The target is 5-oxoprolinase subunit PxpA.

Target sequence: MKIDINVDMGESFGRYILGDDEALMPYVTSANIATCFHAGDPLVLERTVKWAKKYGVAIGAHIGLPDRQGFGRRQMDISAEELRSDMLYQLGAMDAFLKLHDLKMQHVKPHGILYRMVGEQEKYIDTFLDTIEEYNKDLYIMLHTGCEALKRAEKRGLKTAPEVLIDLGYDENGNWMLERVKKARSPQQVADRAVKVAKERKIDTIDGKLIDVDGCTVCIHGDSPNALEVATAVKKSLESSGVTVTDLNGYFGQT

Starting minibinder sequence: DEEEFYREVLRQAEKQGIEVDEQDRELLRGLVDYFLNNDDVLGVSPKQMFYIFLENRMAAGRR

Structure prediction before any mutation:
Amino acid sequence: MKIDINVDMGESFGRYILGDDEALMPYVTSANIATCFHAGDPLVLERTVKWAKKYGVAIGAHIGLPDRQGFGRRQMDISAEELRSDMLYQLGAMDAFLKLHDLKMQHVKPHGILYRMVGEQEKYIDTFLDTIEEYNKDLYIMLHTGCEALKRAEKRGLKTAPEVLIDLGYDENGNWMLERVKKARSPQQVADRAVKVAKERKIDTIDGKLIDVDGCTVCIHGDSPNALEVATAVKKSLESSGVTVTDLNGYFGQT
Amino acid sequence: DEEEFYREVLRQAEKQGIEVDEQDRELLRGLVDYFLNNDDVLGVSPKQMFYIFLENRMAAGRR
């Protein structure tokens, strides 16, 4: 059994620190590095790329809406053409830093409300997929498992990385539930969920039932006060359960 | 609760040596109210709210 552990990173700017990105690197296999739209700046982006290289963590673009004042959490009514341009700008910026450090981009994971927009909203799905296909069809598309965008990506022959959101509630229909305030969960509770996803392909619902779920990656949220404890527990529990923790190339057998 | 959330954001500012005056506190209160009580936004953590506060303070200072 294999699983990827992904984390959102590179969201600090100037002298202001958001999260402890380097401390998390030993416990994750994929980093979603902010590309300076919703968060981060170019110096932080390059520093985070260097850290990921140092620890052997695969890198994806954490593309966002142009909403720094809302941290990409607010719905915006952008045109499909604006989406395409914003994506290309951010992907190109990431690739510039990766090229200088002899690295390749593994994946793309949209940030915040954009994740929902391109995953499920008809206005944005095909433009999102077209843009990735045009720019670099070798990128894994990291979105919530079972979302409409991933279904269409698979039909197009694009690479997908279905994600399970182990820190969120699930309803009985397999939909993740919006939480208004992100709450800290116990490190072991999150770790037990990660093991169940990886070994049993199941996750618990708010009603205490187990539902089937098919995902190749789980997320650690680095902004929680106990993020390092959670990341440590998740990795330790997966490994002690016989799960191979690896990036997406290792998961899909593409070295 | 909203008040504890607000205080945690202030603790983040203190940890980073950022002075928060009365005008800044008023801005932060408005942001906390907006993000915790608006149905059209995704949830945020106190660290993310601190980041939002800094960005909005910077934008206000450029006017």
């Amino acid at each position: 059994m294999k699983i990827d552990i992904n984390v959102d990173m590179g969201e600090s700017f100037g002298r202001y620190i958001l999260g402890d990105d380097e401390a998390l690197m030993p416990y994750v296999t994929s980093a979603n590095i902010a590309t300076c739209f919703h968060a981060g700046d170019p110096l932080v982006l390059e520093r985070t790329v260097k850290w990921a290289k140092k620890y052997g963590v695969a890198i994806g673009a954490h593309i966002g809406l142009p909403d720094r004042q809302g941290f990409g959490r607010r719905q915006m009514d952008i045109s499909a053409e604006e989406l395409r341009s914003d994506m290309l700008y951010q992907l190109g910026a990431m690739d510039a830093f990766l090229k200088l450090h002899d690295l390749k981009m593994q994946h793309v994971k949209p940030h915040g409300i954009l994740y929902r927009m391109v995953g499920e909203q008809e206005k944005y799905i095909d433009t999102f997929l077209d843009t990735i296909e045009e720019y670099n069809k070798d990128l894994y598309i990291m979105l919530h498992t079972g979302c409409e965008a991933l279904k269409r990506a698979e039909k197009r022959g694009l690479k997908t990385a279905p994600e399970v959101l182990i820190d969120l509630g699930y309803d009985e229909n397999g939909n993740w539930m919006l939480e208004r305030v992100k709450k800290a969960r116990s490190p072991q509770q999150v770790a037990d969920r990660a093991v169940k996803v990886a070994k049993e392909r199941k996750i618990d619902t708010i009603d205490g039932k187990l539902i089937d779920v098919d995902g190749c990656t789980v997320c650690i949220h680095g902004d929680s006060p106990n993020a390092l404890e959670v990341a440590t527990a998740v990795k330790k529990s997966l490994e002690s359960s016989g799960v191979t923790v690896t990036d997406l190339n290792g998961y899909f057998g593409q070295t | 609760d909203e008040e504890e959330f607000y205080r945690e954001v202030l603790r983040q500012a203190e940890k980073q040596g950022i002075e928060v005056d009365e005008q800044d506190r008023e801005l932060l209160r408005g942001l906390v109210d907006y993000f915790l009580n608006n149905d059209d936004v995704l949830g945020v953590s106190p660290k993310q709210m601190f980041y939002i506060f800094l960005e909005n303070r910077m934008a206000a200072g450029r006017r």

All structures and binding effects here are computed from modelled interfaces, not measured.

In binder helix 3, Gln48 hydrogen-bonds to target Arg73 and Asp223, and Asn56 to target Gln69. In what direction, if any, would Q48E with N56H move binding?

Prediction: It stays about level, and the starting sequence remains the working design. Glu48 forms salt bridges with target Arg73 and Lys182 but sits near the negative Asp223, so attraction and repulsion may cancel. His56 keeps a hydrogen bond to the target's Gln69 backbone.

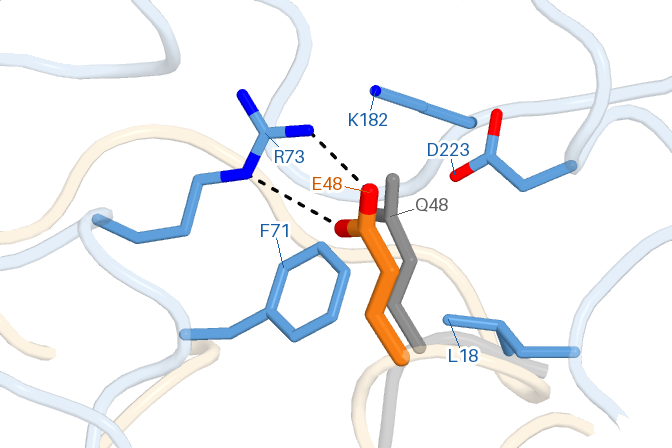
Q48E, with the old side chain gray, the new one orange, and target residues including Arg73, Lys182 and Asp223 blue. Here and below, any dashes link polar atoms that lie close in one sampled model; the text goes by what most predictions agree on, which may be fewer bonds.

The binder's loop residue Leu42 rests against target Arg73, Gly112, Ile113 and Leu178, and Leu54 in helix 3 against target Phe13 and Tyr16. Is L42K with L54K a gain, a loss or a wash?

Prediction: A large loss. No reliable bound arrangement emerges, so the new contacts are unknown. Plausibly, one lysine is repelled by target Arg73 while the other gives up hydrophobic packing.

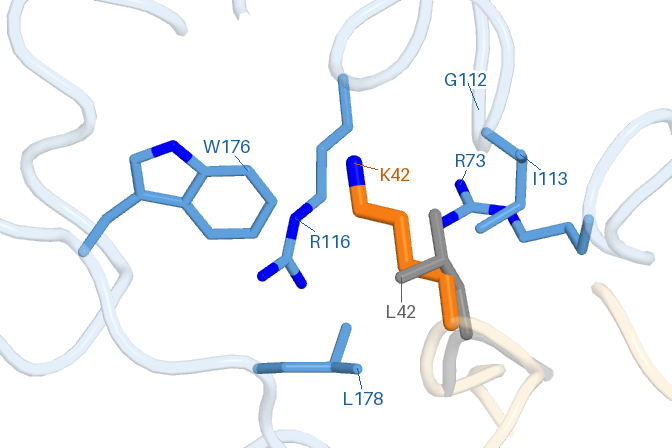
L42K near target Arg73, Ile113 and Arg116.

Binder Gln16, in helix 1, hydrogen-bonds to the backbone of target Ile17. Glu55, in helix 3, touches target Phe13 and Gln69 and forms a salt bridge with Arg68. How would Q16F with E55D affect complex formation?

Prediction: It is disfavoured. The binder cannot be placed with confidence. Phenylalanine lacks glutamine's hydrogen-bonding group and aspartate has less reach than glutamate, so either could contribute.

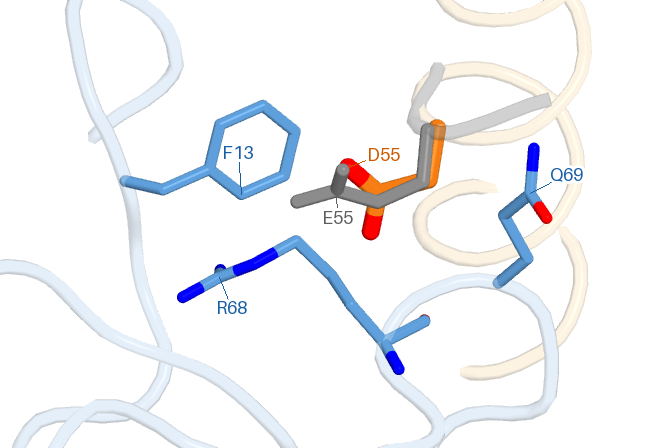
E55D beside target Phe13, Arg68 and Gln69.

Gly43, in the binder's loop, only grazes target Arg73, Glu179 and Arg180, while binder Glu55 pairs with target Arg68. Does G43P with E55H bind better or worse than the working design?

Prediction: Better, and both replacements carry forward. Pro43 lies against target Leu178, Glu179 and Arg180, and its backbone hydrogen-bonds to Arg73. His55 keeps the old packing without the salt bridge. Proline may also stiffen the loop, though the two effects cannot be separated.

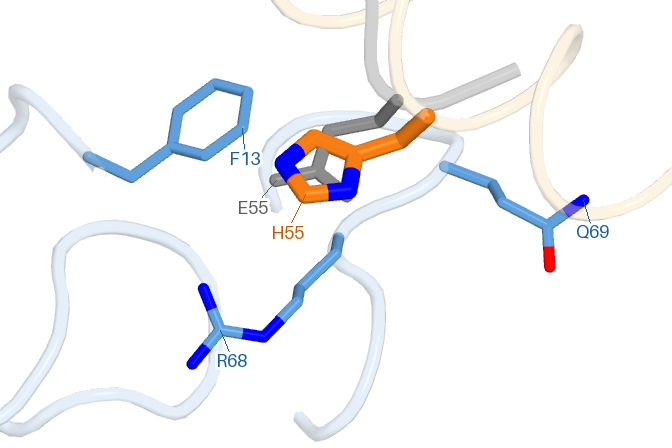
E55H among target Phe13, Arg68 and Gln69.

In the same binder loop, Asn38 makes a backbone hydrogen bond to target Arg180, and Asp40 has no consistent partner. Which way, if any, would N38G with D40Y shift binding?

Prediction: Downward. Gly38 keeps its bond and Tyr40 adds a backbone bond to target Gln75, but hydrogen bonds elsewhere to target Arg68, Arg73 and Arg180 disappear. The loop may be settling less favourably.

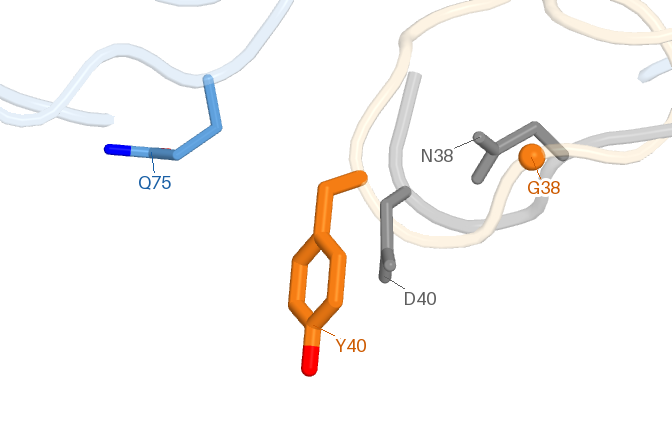
D40Y and N38G, with target Gln75.

In binder helix 3, Lys47 touches target Asp223. Tyr51 contacts target Phe13, Leu18, Ala39 and Phe71, and hydrogen-bonds to His38, Gly40 and Arg68. A quick check on K47S with Y51H: gain, loss or wash?

Prediction: A gain, and both join the working design. Ser47 makes little contact, while His51 nestles against target Phe13, Tyr16 and Leu18 and bonds to the Ile17 backbone. The smaller ring may fit more comfortably, although Ser47 could share the credit.

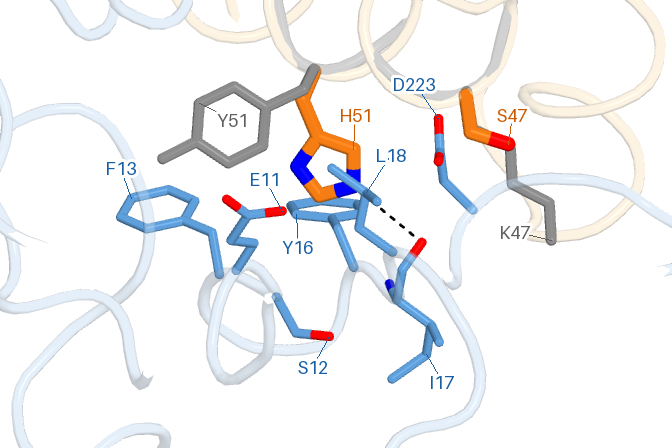
Y51H and K47S near target Phe13, Ile17, Leu18 and Asp223.

Binder Gln16 hydrogen-bonds to target Arg15 and Ile17, and binder His55 lies against target Phe13, Arg68 and Gln69. What would Q16R with H55N do to complex formation?

Prediction: It is strongly disfavoured. Arg16 retains only the bond to target Ile17, and Asn55 contacts only target Arg68. Lost packing probably matters, perhaps compounded by binder Arg57 now lying near the like-charged target Arg15.

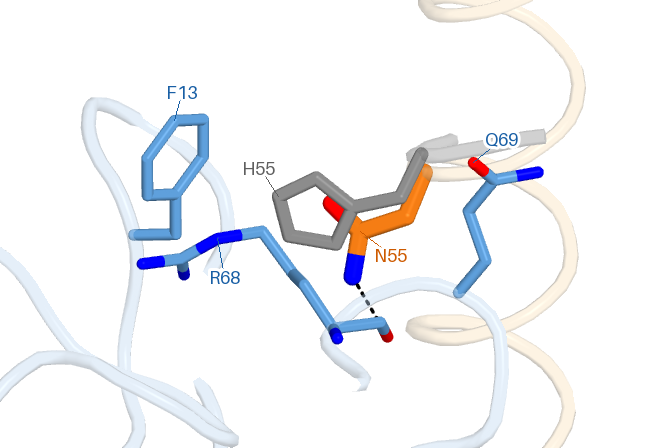
H55N beside target Phe13, Arg68 and Gln69.

Binder Phe35, in helix 2, rests on target Gly70 and Arg74, and the loop's Val41 also touches that arginine. Would F35L with V41L leave binding better or worse?

Prediction: Much worse. Leu41 preserves valine's contacts, but Leu35 loses steady hold of the target, and binder Tyr34 and Asn38 lose contacts too. This points to the missing aromatic ring without isolating it.

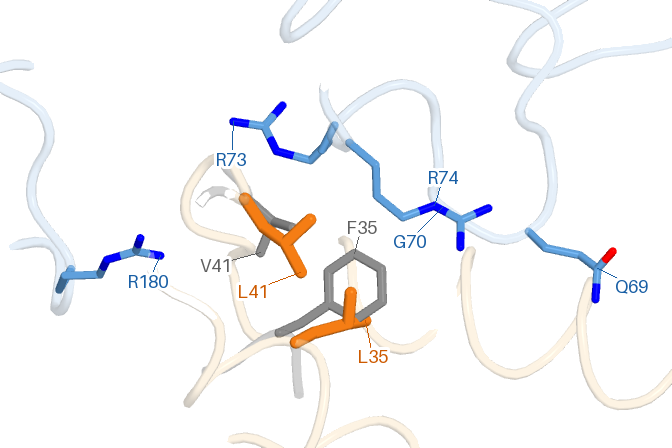
V41L and F35L near target Gly70, Arg74 and Arg180.

Binder Tyr34, in helix 2, leans on target Arg74, and Pro43 on target Leu178 and Arg180. Where, if anywhere, would Y34Q with P43L take binding?

Prediction: Downward. Gln34 trades packing for a hydrogen bond to target Arg74, while Leu43 leaves target Leu178 and meets Glu179, Arg180 and Lys182. Losing either the aromatic surface or proline's rigidity could explain the decline.

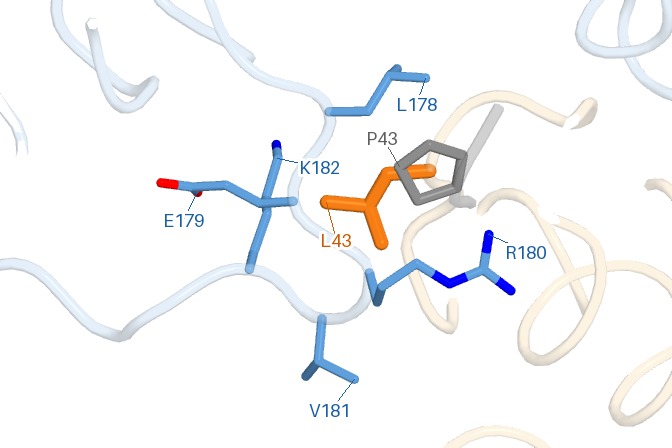
P43L alongside target Leu178 through Lys182.

Binder Leu42 sits among target Arg73, Gly112, Ile113, Arg116 and Leu178, and its loop neighbour Val44 touches target Arg73. Does L42Y with V44W amount to a gain, a loss or a wash?

Prediction: A large loss. Tyr42 lands instead on target Leu165, Leu168 and Trp176, and Trp44 makes backbone bonds to target Arg180 and Lys182. Binder Tyr34 and Val41 leave target Arg74, suggesting that the bulky rings displace the loop.

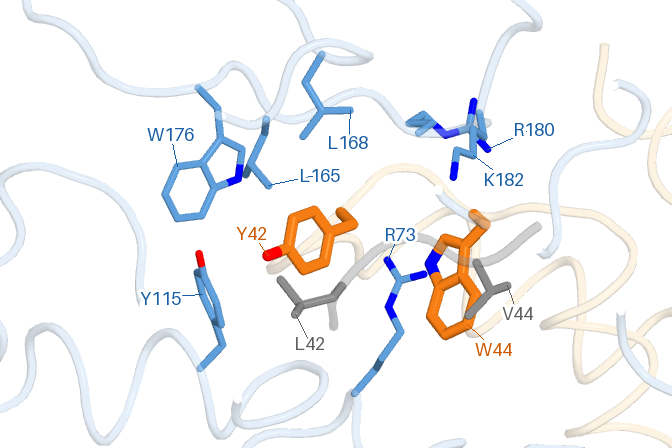
L42Y and V44W near target Arg73, Leu168 and Trp176, with the old binder overlaid on the new pose.

Binder His51 bonds to the backbone of target Ile17, and His55 meets target Phe13, Arg68 and Gln69. How would complex formation respond to H51Y with H55E, which restores the starting residues there?

Prediction: It is disfavoured. Tyr51 gives up that bond but gains others to target Gly40 and Arg68, and Glu55 recovers its salt bridge. The contacts alone do not explain the decline.

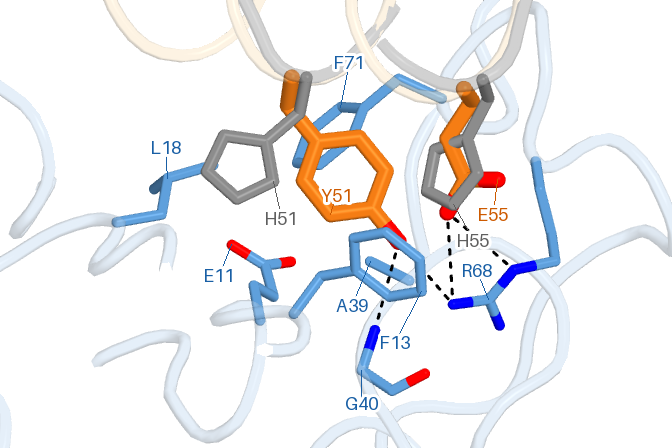
H51Y and H55E near target Phe13, Gly40 and Arg68.

Binder Gln48 hydrogen-bonds to target Arg73 and Asp223, while His51 touches target Phe13, Tyr16 and Leu18. Is binding better or worse after Q48E with H51L?

Prediction: Neither; it looks about equal, and the working design stands. Glu48 again meets both an opposite and a like charge. Leu51 touches only target Leu18, which suggests that histidine's particular contacts are dispensable.

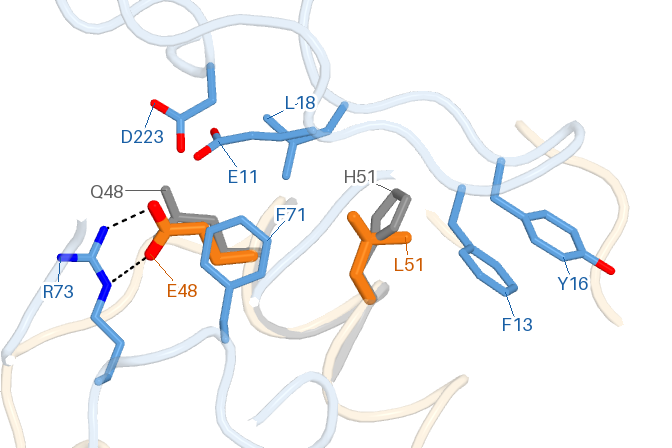
H51L and Q48E near target Leu18, Arg73 and Asp223.

Binder Pro43 rests against target Leu178 and Arg180, and His51 bonds to target Ile17. In what direction, if any, would P43G with H51Y move binding?

Prediction: Downward. Gly43 keeps the backbone bond to target Arg73 but loses the packing, and Tyr51 reaches toward target Ala39, Gly40 and Phe71. A looser loop, an oversized ring or both may be responsible.

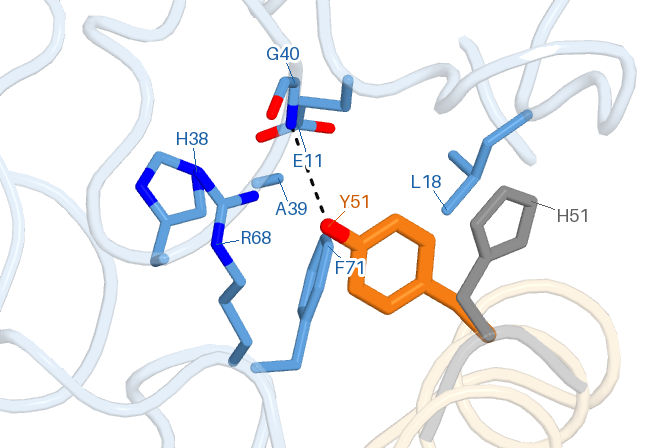
H51Y near target Ala39, Gly40 and Phe71.

Binder Leu36, in helix 2, and Asp39, in the loop, only brush target Arg180. Is L36W with D39Q a gain, a loss or a wash?

Prediction: A large loss. Trp36 reaches target Val181, Gln39 has no stable partner, and the backbones of binder Phe35, Asn38 and Val41 all release target Arg180. Residues with little direct contact may still help position that arginine against the loop.

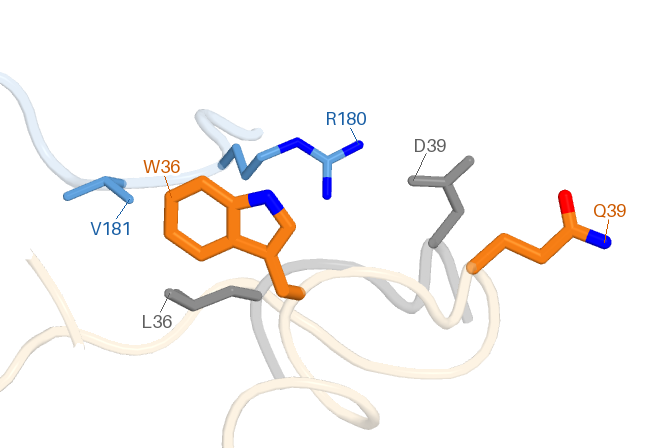
L36W and D39Q beside target Arg180 and Val181.

Binder Leu42 lies by target Arg73 and Arg116, and His55 by target Phe13, Arg68 and Gln69. What is the outcome of L42F with H55I for complex formation?

Prediction: It is strongly disfavoured. Both positions keep their contacts and Phe42 adds target Trp176, although binder Gln48 loses its bond to target Asp223. These changes hardly explain so large a drop; crowding by the ring or a poor fit of the branched isoleucine is possible.

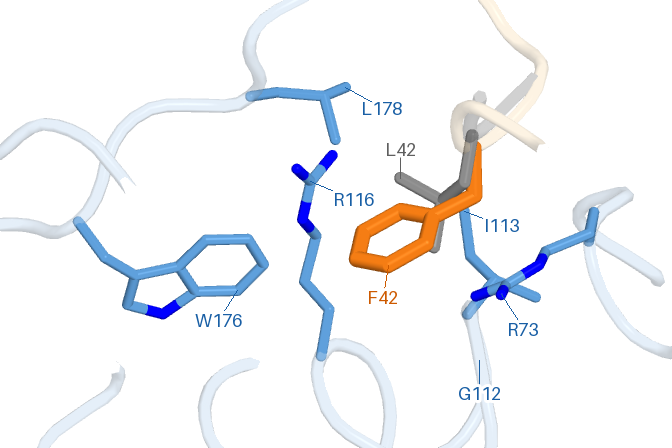
L42F among target Arg73, Arg116 and Trp176.

Binder Ile18, in the loop after helix 1, touches target Tyr16, while Leu42 contacts target Arg73, Gly112, Ile113, Arg116 and Leu178. Does I18V with L42E bind better or worse than the working design?

Prediction: Better, and both replacements are kept. Val18 still touches target Tyr16. Glu42 forms salt bridges with target Arg73 and Arg116 and hydrogen-bonds to the Ile113 backbone. Matching this site's positive charge is the likely benefit, though neither replacement is tested alone.

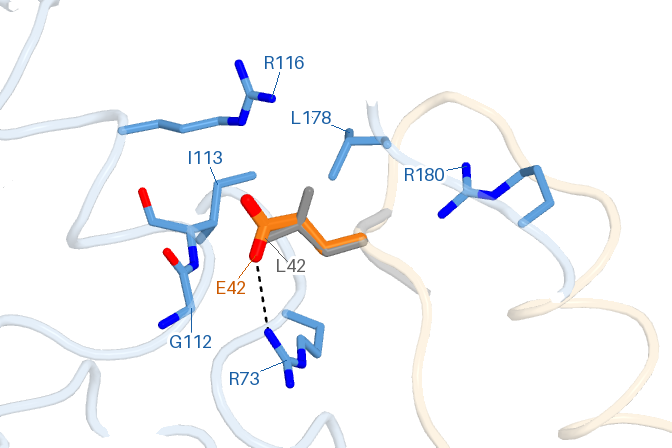
L42E among target Arg73, Ile113 and Arg116.

Binder Asp40 scarcely reaches target Ile113, whereas Ile52, in helix 3, sits against target Gly70 and Phe71. Which way, if any, would D40Y with I52E push binding?

Prediction: Sharply downward. The modelled complex is too uncertain to read contacts from. Burying a charge against target Phe71 is probably costly, but D40Y also appears in an earlier unfavourable pair and may contribute.

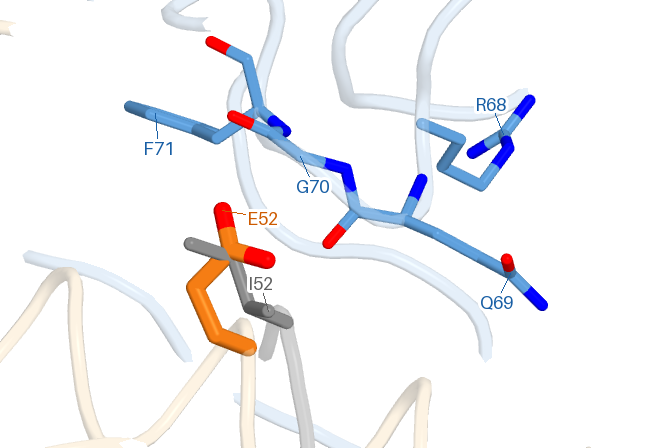
I52E beside target Gly70 and Phe71.

Binder Gln16 bonds to the backbone of target Ile17, and Glu42 pairs with target Arg73 and Arg116. Would Q16W with E42Y be a gain, a loss or a wash?

Prediction: A large loss. Trp16 lies on target Tyr16 and Ile17, but neither it nor binder His51 bonds to that backbone. Tyr42 hydrogen-bonds to target Arg116 without forming salt bridges. The added aromatic packing apparently cannot repay the lost polar interactions.

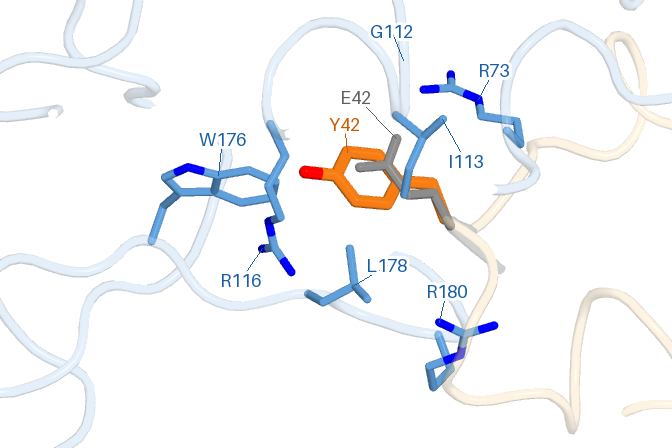
E42Y among target Arg73, Arg116 and Trp176.

The best design overall carries I18V, L42E, G43P, K47S, Y51H and E55H. Its interface is modelled with confidence, and it is predicted to bind far better than the start.

Final sequence: DEEEFYREVLRQAEKQGVEVDEQDRELLRGLVDYFLNNDDVEPVSPSQMFHIFLHNRMAAGRR

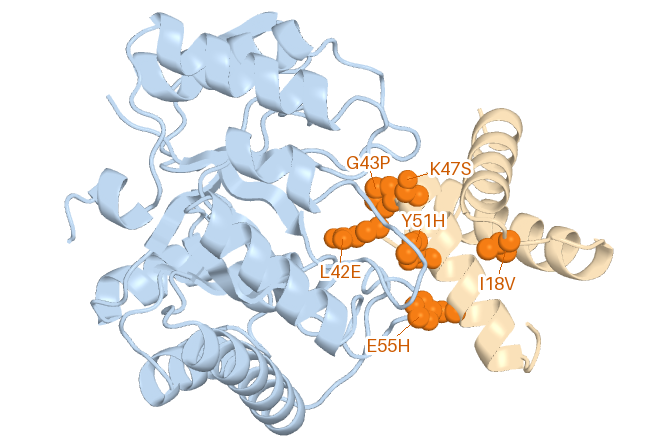
The final complex, with the target pale blue, the binder pale orange and side chains that differ from the start as orange spheres.

The predictions favour a binder whose central loop complements the target's arginines, although paired replacements make each single-position preference an inference. Glutamate at binder position 42 pairs with target Arg73 and Arg116, and proline at 43 fits against target Leu178 through Arg180. The preceding loop backbone should stay able to hydrogen-bond to target Arg180, with binder Phe35 covering target Gly70 and Arg74.

Along binder helix 3, the favoured set is a small serine at 47, glutamine or glutamate at 48, a medium-sized side chain such as histidine or leucine at 51, hydrophobic residues at 52 and 54, and histidine at 55. Together these cover the target surface around Phe13, Leu18 and Phe71, while binder Gln16 holds the backbone of target Ile17.

Designs are predicted to fare worse with lysine or an aromatic ring at binder position 42, charges at 52 or 54, bulky replacements at 16, 36, 40 or 44, or loss of the rings at 34 and 35. Extra contacts are no guarantee of better predicted binding, especially when they come at the expense of the loop's fit among the target's arginines.